The surface covered by this binder is a mostly helical face of a CdiI immunity protein domain-containing protein from Bradymonadales, where nonpolar side chains lie among charged and polar ones. The binder is a 64-residue minibinder that lays two helices across it. All structures and outcomes here are computed predictions, so experiments could show different effects on binding.

Target sequence: MNSNTERPQSLLDRWADFIRDVARGYTFTIYDYENDLSIRDHLERMFVELNSDSVSALIQQRVEVLDDVYRRVTTFVESPPWKHSRDKSDLSWWWHRVPNKLVGDLAEDLKDL

Starting binder sequence: MSEEKKEEILEELIELMEILSELLQMLKEKIANGEGVDFDIADRIFEVNAMFSEAYEEYMEVSQ

The predicted pose of the binder on its target:
Amino acid sequence: MNSNTERPQSLLDRWADFIRDVARGYTFTIYDYENDLSIRDHLERMFVELNSDSVSALIQQRVEVLDDVYRRVTTFVESPPWKHSRDKSDLSWWWHRVPNKLVGDLAEDLKDL
Amino acid sequence: MSEEKKEEILEELIELMEILSELLQMLKEKIANGEGVDFDIADRIFEVNAMFSEAYEEYMEVSQ
Repeated sequence: MNSNTERPQSLLDRWADFIRDVARGYTFTIYDYENDLSIRDHLERMFVELNSDSVSALIQQRVEVLDDVYRRVTTFVESPPWKHSRDKSDLSWWWHRVPNKLVGDLAEDLKDL
Repeated sequence: MSEEKKEEILEELIELMEILSELLQMLKEKIANGEGVDFDIADRIFEVNAMFSEAYEEYMEVSQ
């Protein structure tokens, strides 16, 4: 039994938690990072399904605030290092960003590229 | 009765969004001033986001 309303709240909380980790220093692997970053793809699909009522607008505004935090803790790259992105030319904007603070396994994995 | 509760929660959601917008502006100003990412402000954004999630769940329960 699936409830789409529970998935949107869980995705929003996970996006926020991921951004918190990036801001403080994301220490897990590049594969973990790609998996976490894909949460934003799922949120984008959720927006396609939402109606244009006032509650849906508030959800979109909340994501925009979180997105701005993500932009502030990351930097744009023309050629992102992610395996997910290697064969695609029309990536969403979040796939074009890498953390400003590079530590732990992610930092080591990015050196090997 | 249910409609009045929905309106109260919706008003709370709007107020929480106003707080989030102000906190984000404060974060942007700190970065623009060369102070970097202010983690106290970022933590407050994450806390208010959690409050929004809780209020939103209540809104959805009342709206069934």

The binder's first helix runs along the target's Leu58, Gln61, Arg62, Val65, Asp68, Val69 and Arg72. Its second helix shares part of that strip and also reaches the target's helix running from Gln9 to Arg24. Each step changes the running best, initially the starting design, and is compared with it.

What happens if we change aspartate 43 to arginine, in the binder's second helix?

Result: The variant is a far poorer predicted binder. Asp43 forms a salt bridge with the target's Arg24, whereas with arginine the model cannot place the binder reliably. Replacing an attractive pair with two positive charges is a likely cause.

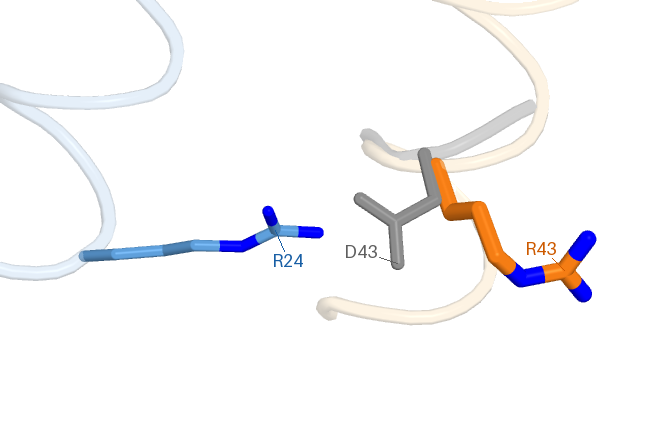
Aspartate 43 to arginine, laid onto the earlier design's pose beside the target's Arg24, with the old side chain gray, the new one orange and target residues blue. Each close-up shows one of several predicted models, with close polar atoms joined by dashes; some don't hold up in repeat predictions, and the text doesn't count them.

How does asparagine 49 to arginine fare, farther along the same helix?

Result: By the score, it is far inferior. Asn49 hydrogen-bonds to the target's Arg62 and rests against it. The variant has no dependable placement, plausibly because a long, positive side chain both crowds and repels Arg62.

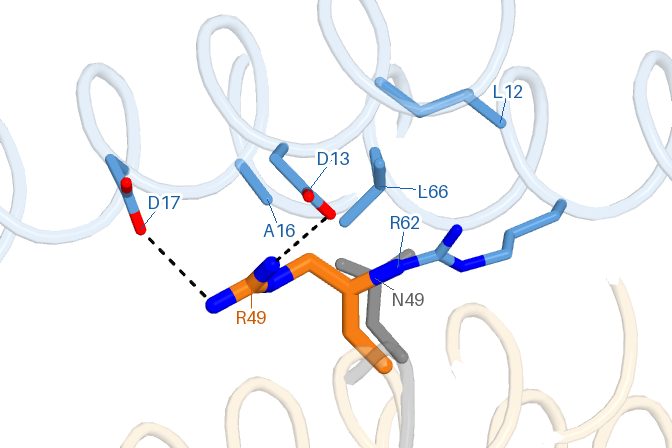
Asparagine 49 to arginine, with the target's Asp13, Ala16, Arg62 and Leu66.

And if the change is asparagine 49 to leucine?

Result: This too is a much poorer predicted binder. Leucine is close to asparagine in size but cannot hydrogen-bond to the target's Arg62, and the binding arrangement becomes uncertain. Size alone therefore seems insufficient here, and the target's arginine probably needs a polar partner.

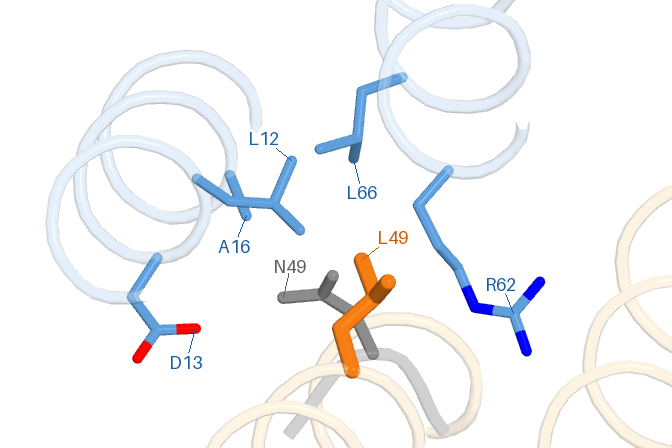
Asparagine 49 to leucine, near the target's Asp13, Ala16, Arg62 and Leu66.

What about aspartate 43 to tyrosine?

Result: The design is inferior by the score, and by a wide margin. Tyrosine cannot make the salt bridge to the target's Arg24, and no reliable complex emerges. Since a neutral and a positive replacement both do badly, losing the negative charge is the simplest shared explanation, although both are also bulkier. Asp43 stays.

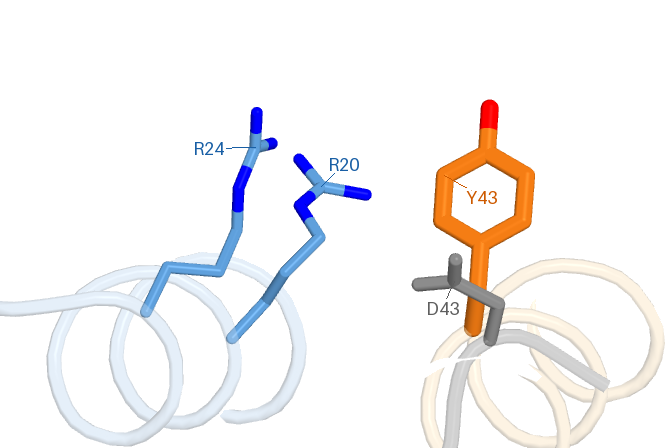
Aspartate 43 to tyrosine, with the target's Arg20 and Arg24.

What follows from changing phenylalanine 46 to lysine, in the binder's second helix?

Result: Predicted binding is far poorer. The Phe46 ring lies against the target's Ile19 and Arg20, while the lysine variant finds no convincing position. Lysine gives up a broad nonpolar surface and brings positive charge toward an arginine, and either could be costly.

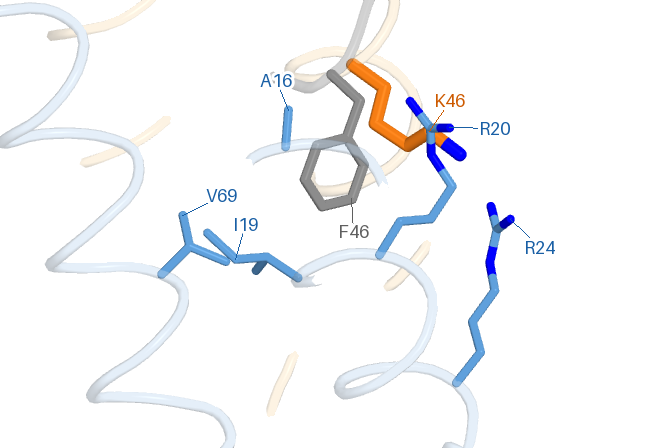
Phenylalanine 46 to lysine, laid onto the earlier design's pose near the target's Ala16, Ile19, Arg20, Arg24 and Val69.

Turning to the binder's first helix, what does leucine 20 to valine do?

Result: It makes a poorer predicted binder. Leu20 sits against the target's Arg62 and Val65, and with valine the placement is uncertain. Valine is still nonpolar, but it is shorter and less favorable in a helix, so reach or helix stability may suffer. The starting design remains the running best.

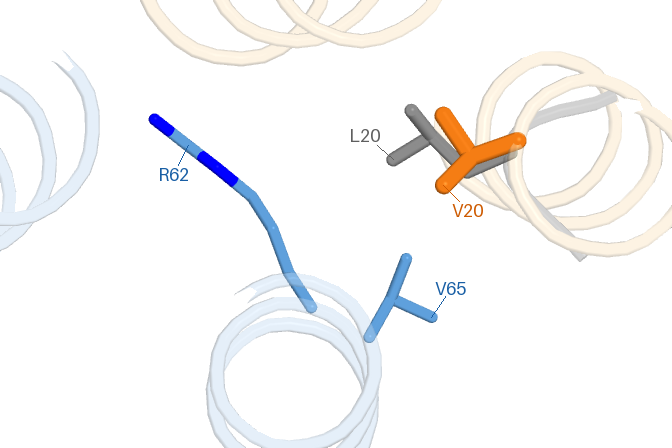
Leucine 20 to valine, beside the target's Arg62 and Val65.

Suppose we combine serine 21 to lysine, in the first helix, with methionine 60 to valine, in the second?

Result: The pair is superior by the score and becomes the running best. Neither original residue has a steady contact with the target. Lys21 now reaches the target's Gln61 with a hydrogen bond, while Val60 makes no lasting contact. Elsewhere, the binder's Asn49 gains a hydrogen bond to the target's Asp13. Because the changes arrive together, neither can be given the credit.

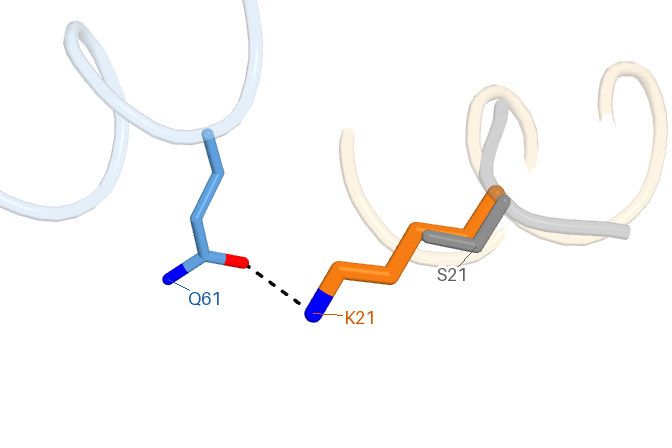
Serine 21 to lysine, with the target's Gln61.

How does the design respond to lysine 21 to threonine?

Result: The score is essentially unchanged. Threonine loses the hydrogen bond to the target's Gln61 and forms no steady contact in its place. That bond therefore seems to contribute little, a reminder that a visible contact need not be an important one. The running best keeps Lys21.

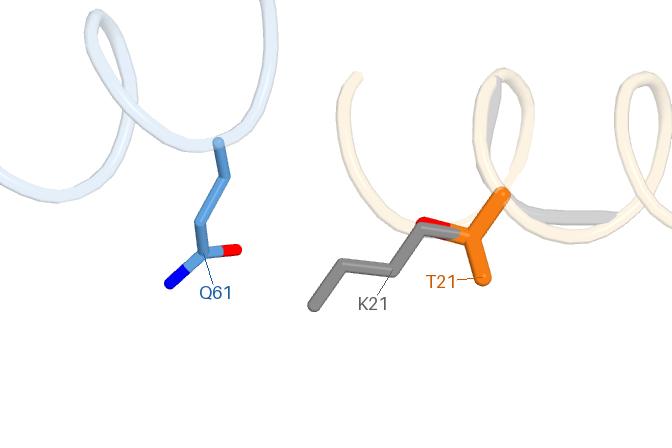
Lysine 21 to threonine, near the target's Gln61.

What comes of lysine 28 to isoleucine, later in the first helix?

Result: We get a better predicted binder, and the change is carried forward. Lys28 forms a salt bridge with the target's Asp68, but also holds its positive charge close to the target's Arg72. Isoleucine removes both the attraction and the repulsion while still leaning on Arg72. Relieving the repulsion appears to be worth more than the bridge, and an arginine's hydrocarbon stem can be a good partner for a nonpolar side chain.

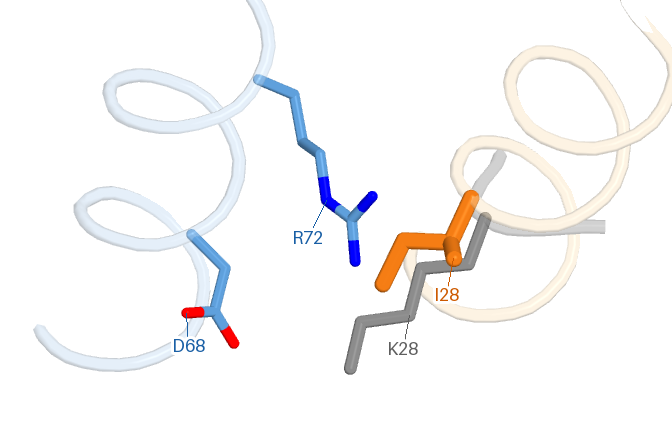
Lysine 28 to isoleucine, with the target's Asp68 and Arg72.

Where does lysine 21 to aspartate leave us?

Result: By the score, the variant is inferior. The hydrogen bond to the target's Gln61 disappears and Asp21 only grazes the target's Val65, although the binder's Leu20 settles against the target's Arg62. Threonine loses the same bond without penalty, so these contacts do not explain the decline. Aspartate's negative charge or its weak preference for helices might.

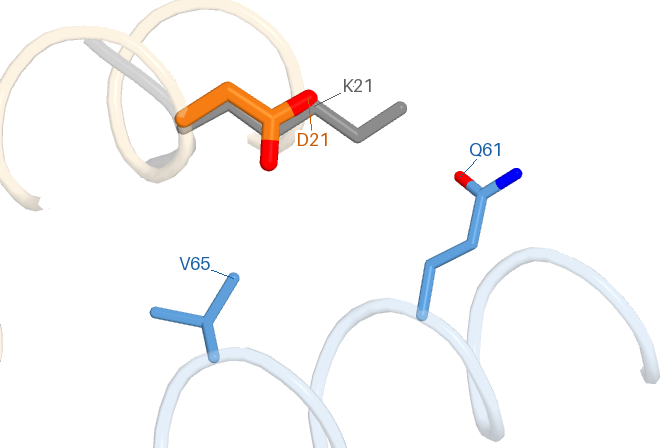
Lysine 21 to aspartate, with the target's Gln61 and Val65.

What if phenylalanine 46 to serine is paired with glutamate 57 to lysine, both in the second helix?

Result: Together they give a far poorer predicted binder. In the running best, Phe46 touches the target's Ala16, Ile19, Arg20 and Leu66, and Glu57 lies against the target's Gln9. The variant cannot be positioned with confidence. Serine would leave much of the ring's space empty, but the charge reversal at 57 may also contribute.

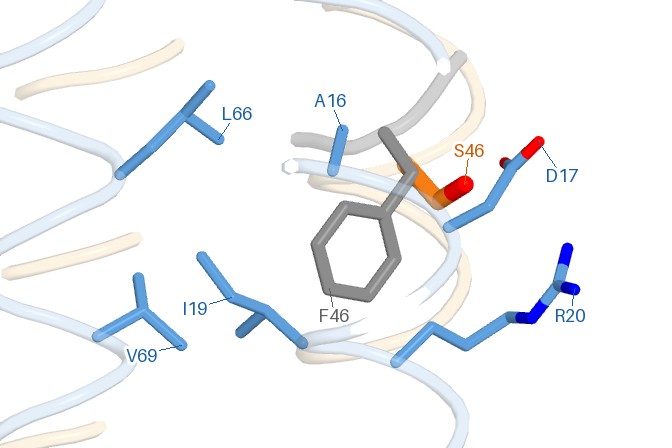
Phenylalanine 46 to serine, among the target's Ala16, Ile19, Arg20, Leu66 and Val69.

How do leucine 20 to glutamate and serine 53 to threonine fare together?

Result: The combination is greatly inferior by the score, and its placement is unreliable. Leu20 has only light contact with the target's Arg62 and Val65 at this point, while Ser53, in the second helix, hydrogen-bonds to the target's Gln9, Asp13 and Arg62. Glutamate may put charge in a nonpolar spot, and threonine's extra methyl group may crowd the polar network. This step cannot separate the two.

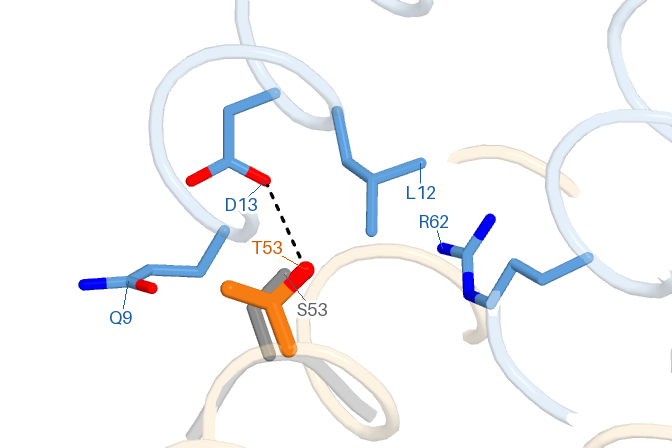
Serine 53 to threonine, with the target's Gln9, Leu12, Asp13 and Arg62.

And leucine 27 to valine, in the first helix, together with serine 53 to aspartate?

Result: Predicted binding is again much poorer. Leu27 rests on the target's Val69 and Ser53 makes the hydrogen bonds just described, but the variant has no trustworthy arrangement. Valine may fall short of Val69, and aspartate may be repelled by the target's Asp13. Both steps that replace Ser53 do badly, though each includes a second change.

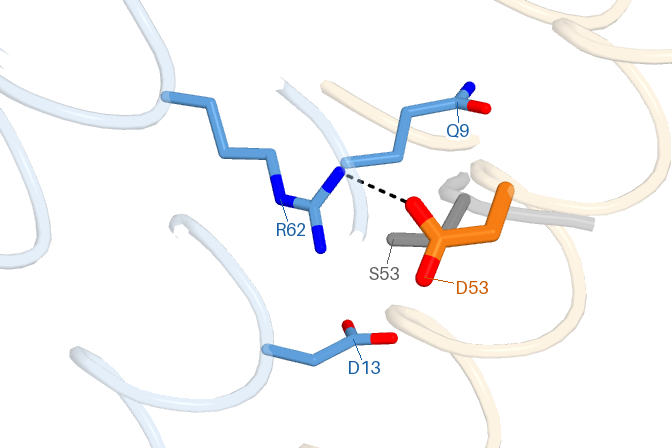
Serine 53 to aspartate, with the target's Gln9, Asp13 and Arg62.

What is the effect of leucine 10 to threonine, early in the first helix?

Result: The two designs are about level as predicted binders. Leu10 merely brushes the target's Ser54, Val55 and Leu58, and threonine makes no steady contact. This position at the rim seems to add little, and the running best retains leucine.

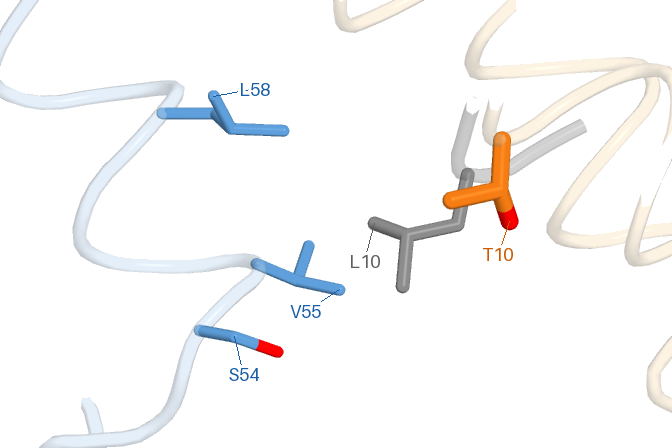
Leucine 10 to threonine, near the target's Ser54, Val55 and Leu58.

What happens with phenylalanine 46 to tyrosine, which adds a hydroxyl group to the ring?

Result: The variant is a poorer predicted binder. Tyrosine keeps contact with the target's Ala16 and Arg20 and gains Asp17, but loses Ile19 and Leu66. The binder's Leu20 and Asn49 pick up contacts with the target's Arg62 and Ala16, respectively, without making up the difference. The hydroxyl probably steers the ring away from the nonpolar part of its site.

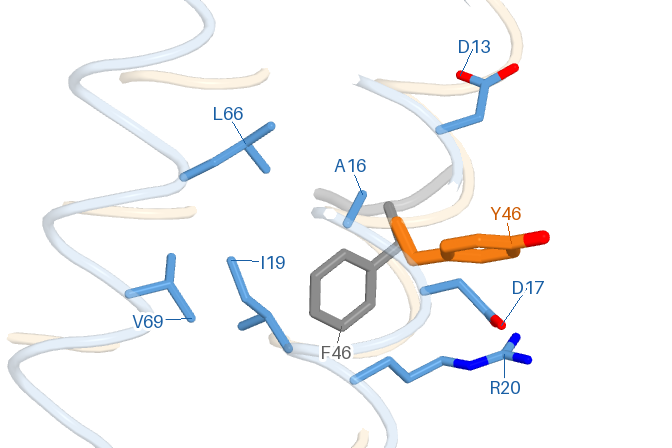
Phenylalanine 46 to tyrosine, with the target's Ala16, Asp17, Ile19, Arg20 and Leu66.

How does phenylalanine 46 to methionine compare with the running best?

Result: It is far inferior by the score. Methionine still touches the target's Ala16, Arg20 and Leu66, but no longer Ile19. A flexible nonpolar chain seems a poor substitute for a flat, rigid ring. That reading also fits tyrosine, which keeps the ring and costs less than the other replacements.

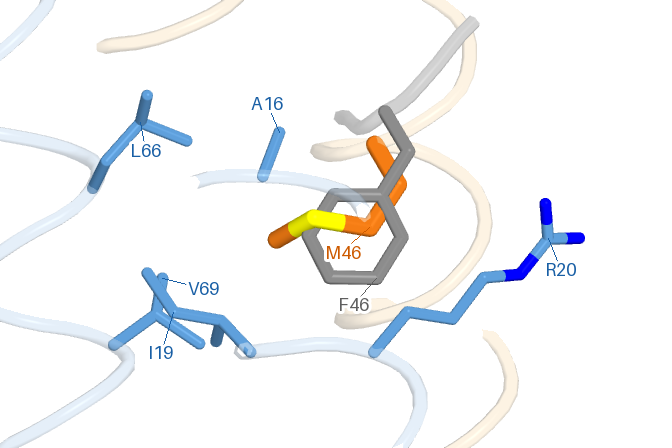
Phenylalanine 46 to methionine, with the target's Ala16, Ile19, Arg20, Leu66 and Val69.

What does isoleucine 31 to serine do, near the end of the first helix?

Result: Predicted binding stays about the same. Ile31 lies against the target's Arg72, which serine scarcely reaches. Meanwhile Val37, in the binder's loop, comes into contact with Arg72 and may compensate. The running best keeps Ile31.

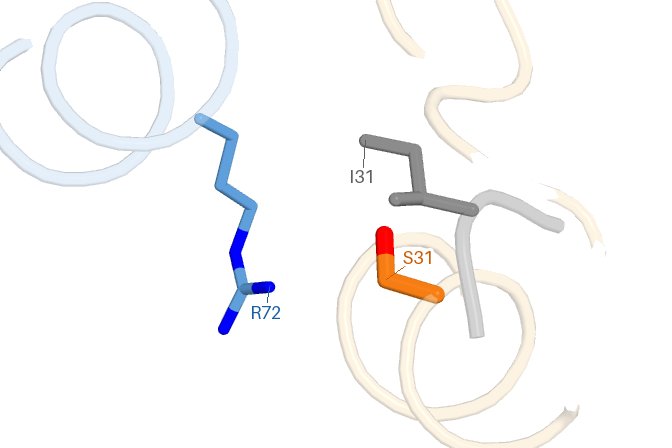
Isoleucine 31 to serine, beside the target's Arg72.

What about isoleucine 28 to leucine, which only moves the side chain's branch?

Result: Leucine is superior by the score and enters the running best. Both residues rest against the target's Arg72, so the contacts do not explain the gain. Leucine's greater preference for helices, or a subtly closer fit, could be responsible.

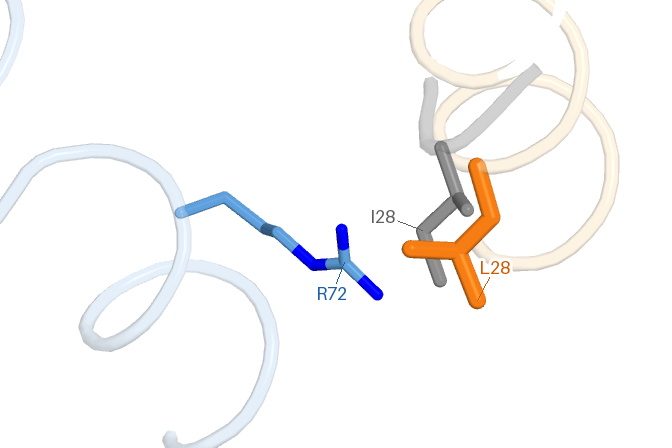
Isoleucine 28 to leucine, against the target's Arg72.

And what follows from asparagine 49 to aspartate?

Result: This is a better predicted binder, and the change is kept. Asn49 hydrogen-bonds to the target's Asp13 and Arg62, whereas Asp49 forms a salt bridge with Arg62 and touches the target's Leu66. Elsewhere, the binder's Ile14 gains contact with the target's Leu58, and the binder's Ser53 loses its hydrogen bond to Arg62. Aspartate keeps asparagine's compact shape and adds a complementary charge, which likely explains why it suits a site where arginine and leucine do so badly.

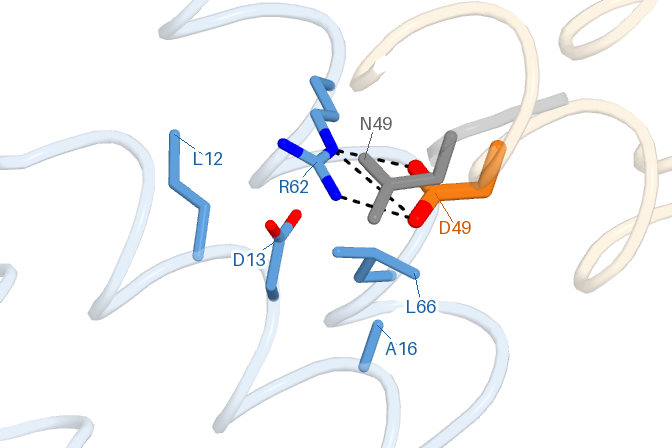
Asparagine 49 to aspartate, with the target's Asp13, Ala16, Arg62 and Leu66.

The best design overall carries serine 21 to lysine, lysine 28 to leucine, asparagine 49 to aspartate and methionine 60 to valine. It is a far better predicted binder than the starting design, and its interface is modelled with confidence.

Final binder sequence: MSEEKKEEILEELIELMEILKELLQMLLEKIANGEGVDFDIADRIFEVDAMFSEAYEEYVEVSQ

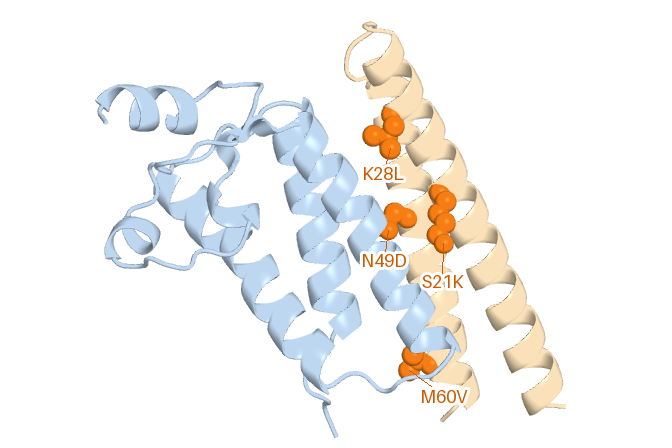
The whole final complex, with the target pale blue, the binder pale orange and the side chains that differ from the start as orange spheres.

What, then, does this target want from a binder? The predictions favor a different partner for each of three target arginines: aspartate at binder position 43 for Arg24, aspartate at 49 for Arg62, and an uncharged, nonpolar side chain at 28 for Arg72, with leucine the best of those tried. They also favor phenylalanine at 46, which in the final design lies against the target's Ile19, Arg20, Ala23 and Val69, and leucine at 20 against the target's Val65. Serine at 53, hydrogen-bonded to the target's Asp13, looks worth keeping, though it is never changed alone.

The binder's Ile14, Met17, Leu24, Phe39, Ile45, Phe52, Tyr56 and Tyr59 supply further packing, and its Glu57 pairs with the target's Arg7, but their individual worth is untested. Binder positions 10, 21 and 31 each accept a small, uncharged polar residue with little predicted effect. The predictions disfavor positive charge facing the target's arginines, tyrosine at 43, leucine at 49, valine at 20, aspartate at 21, and every tested replacement for the phenylalanine at 46.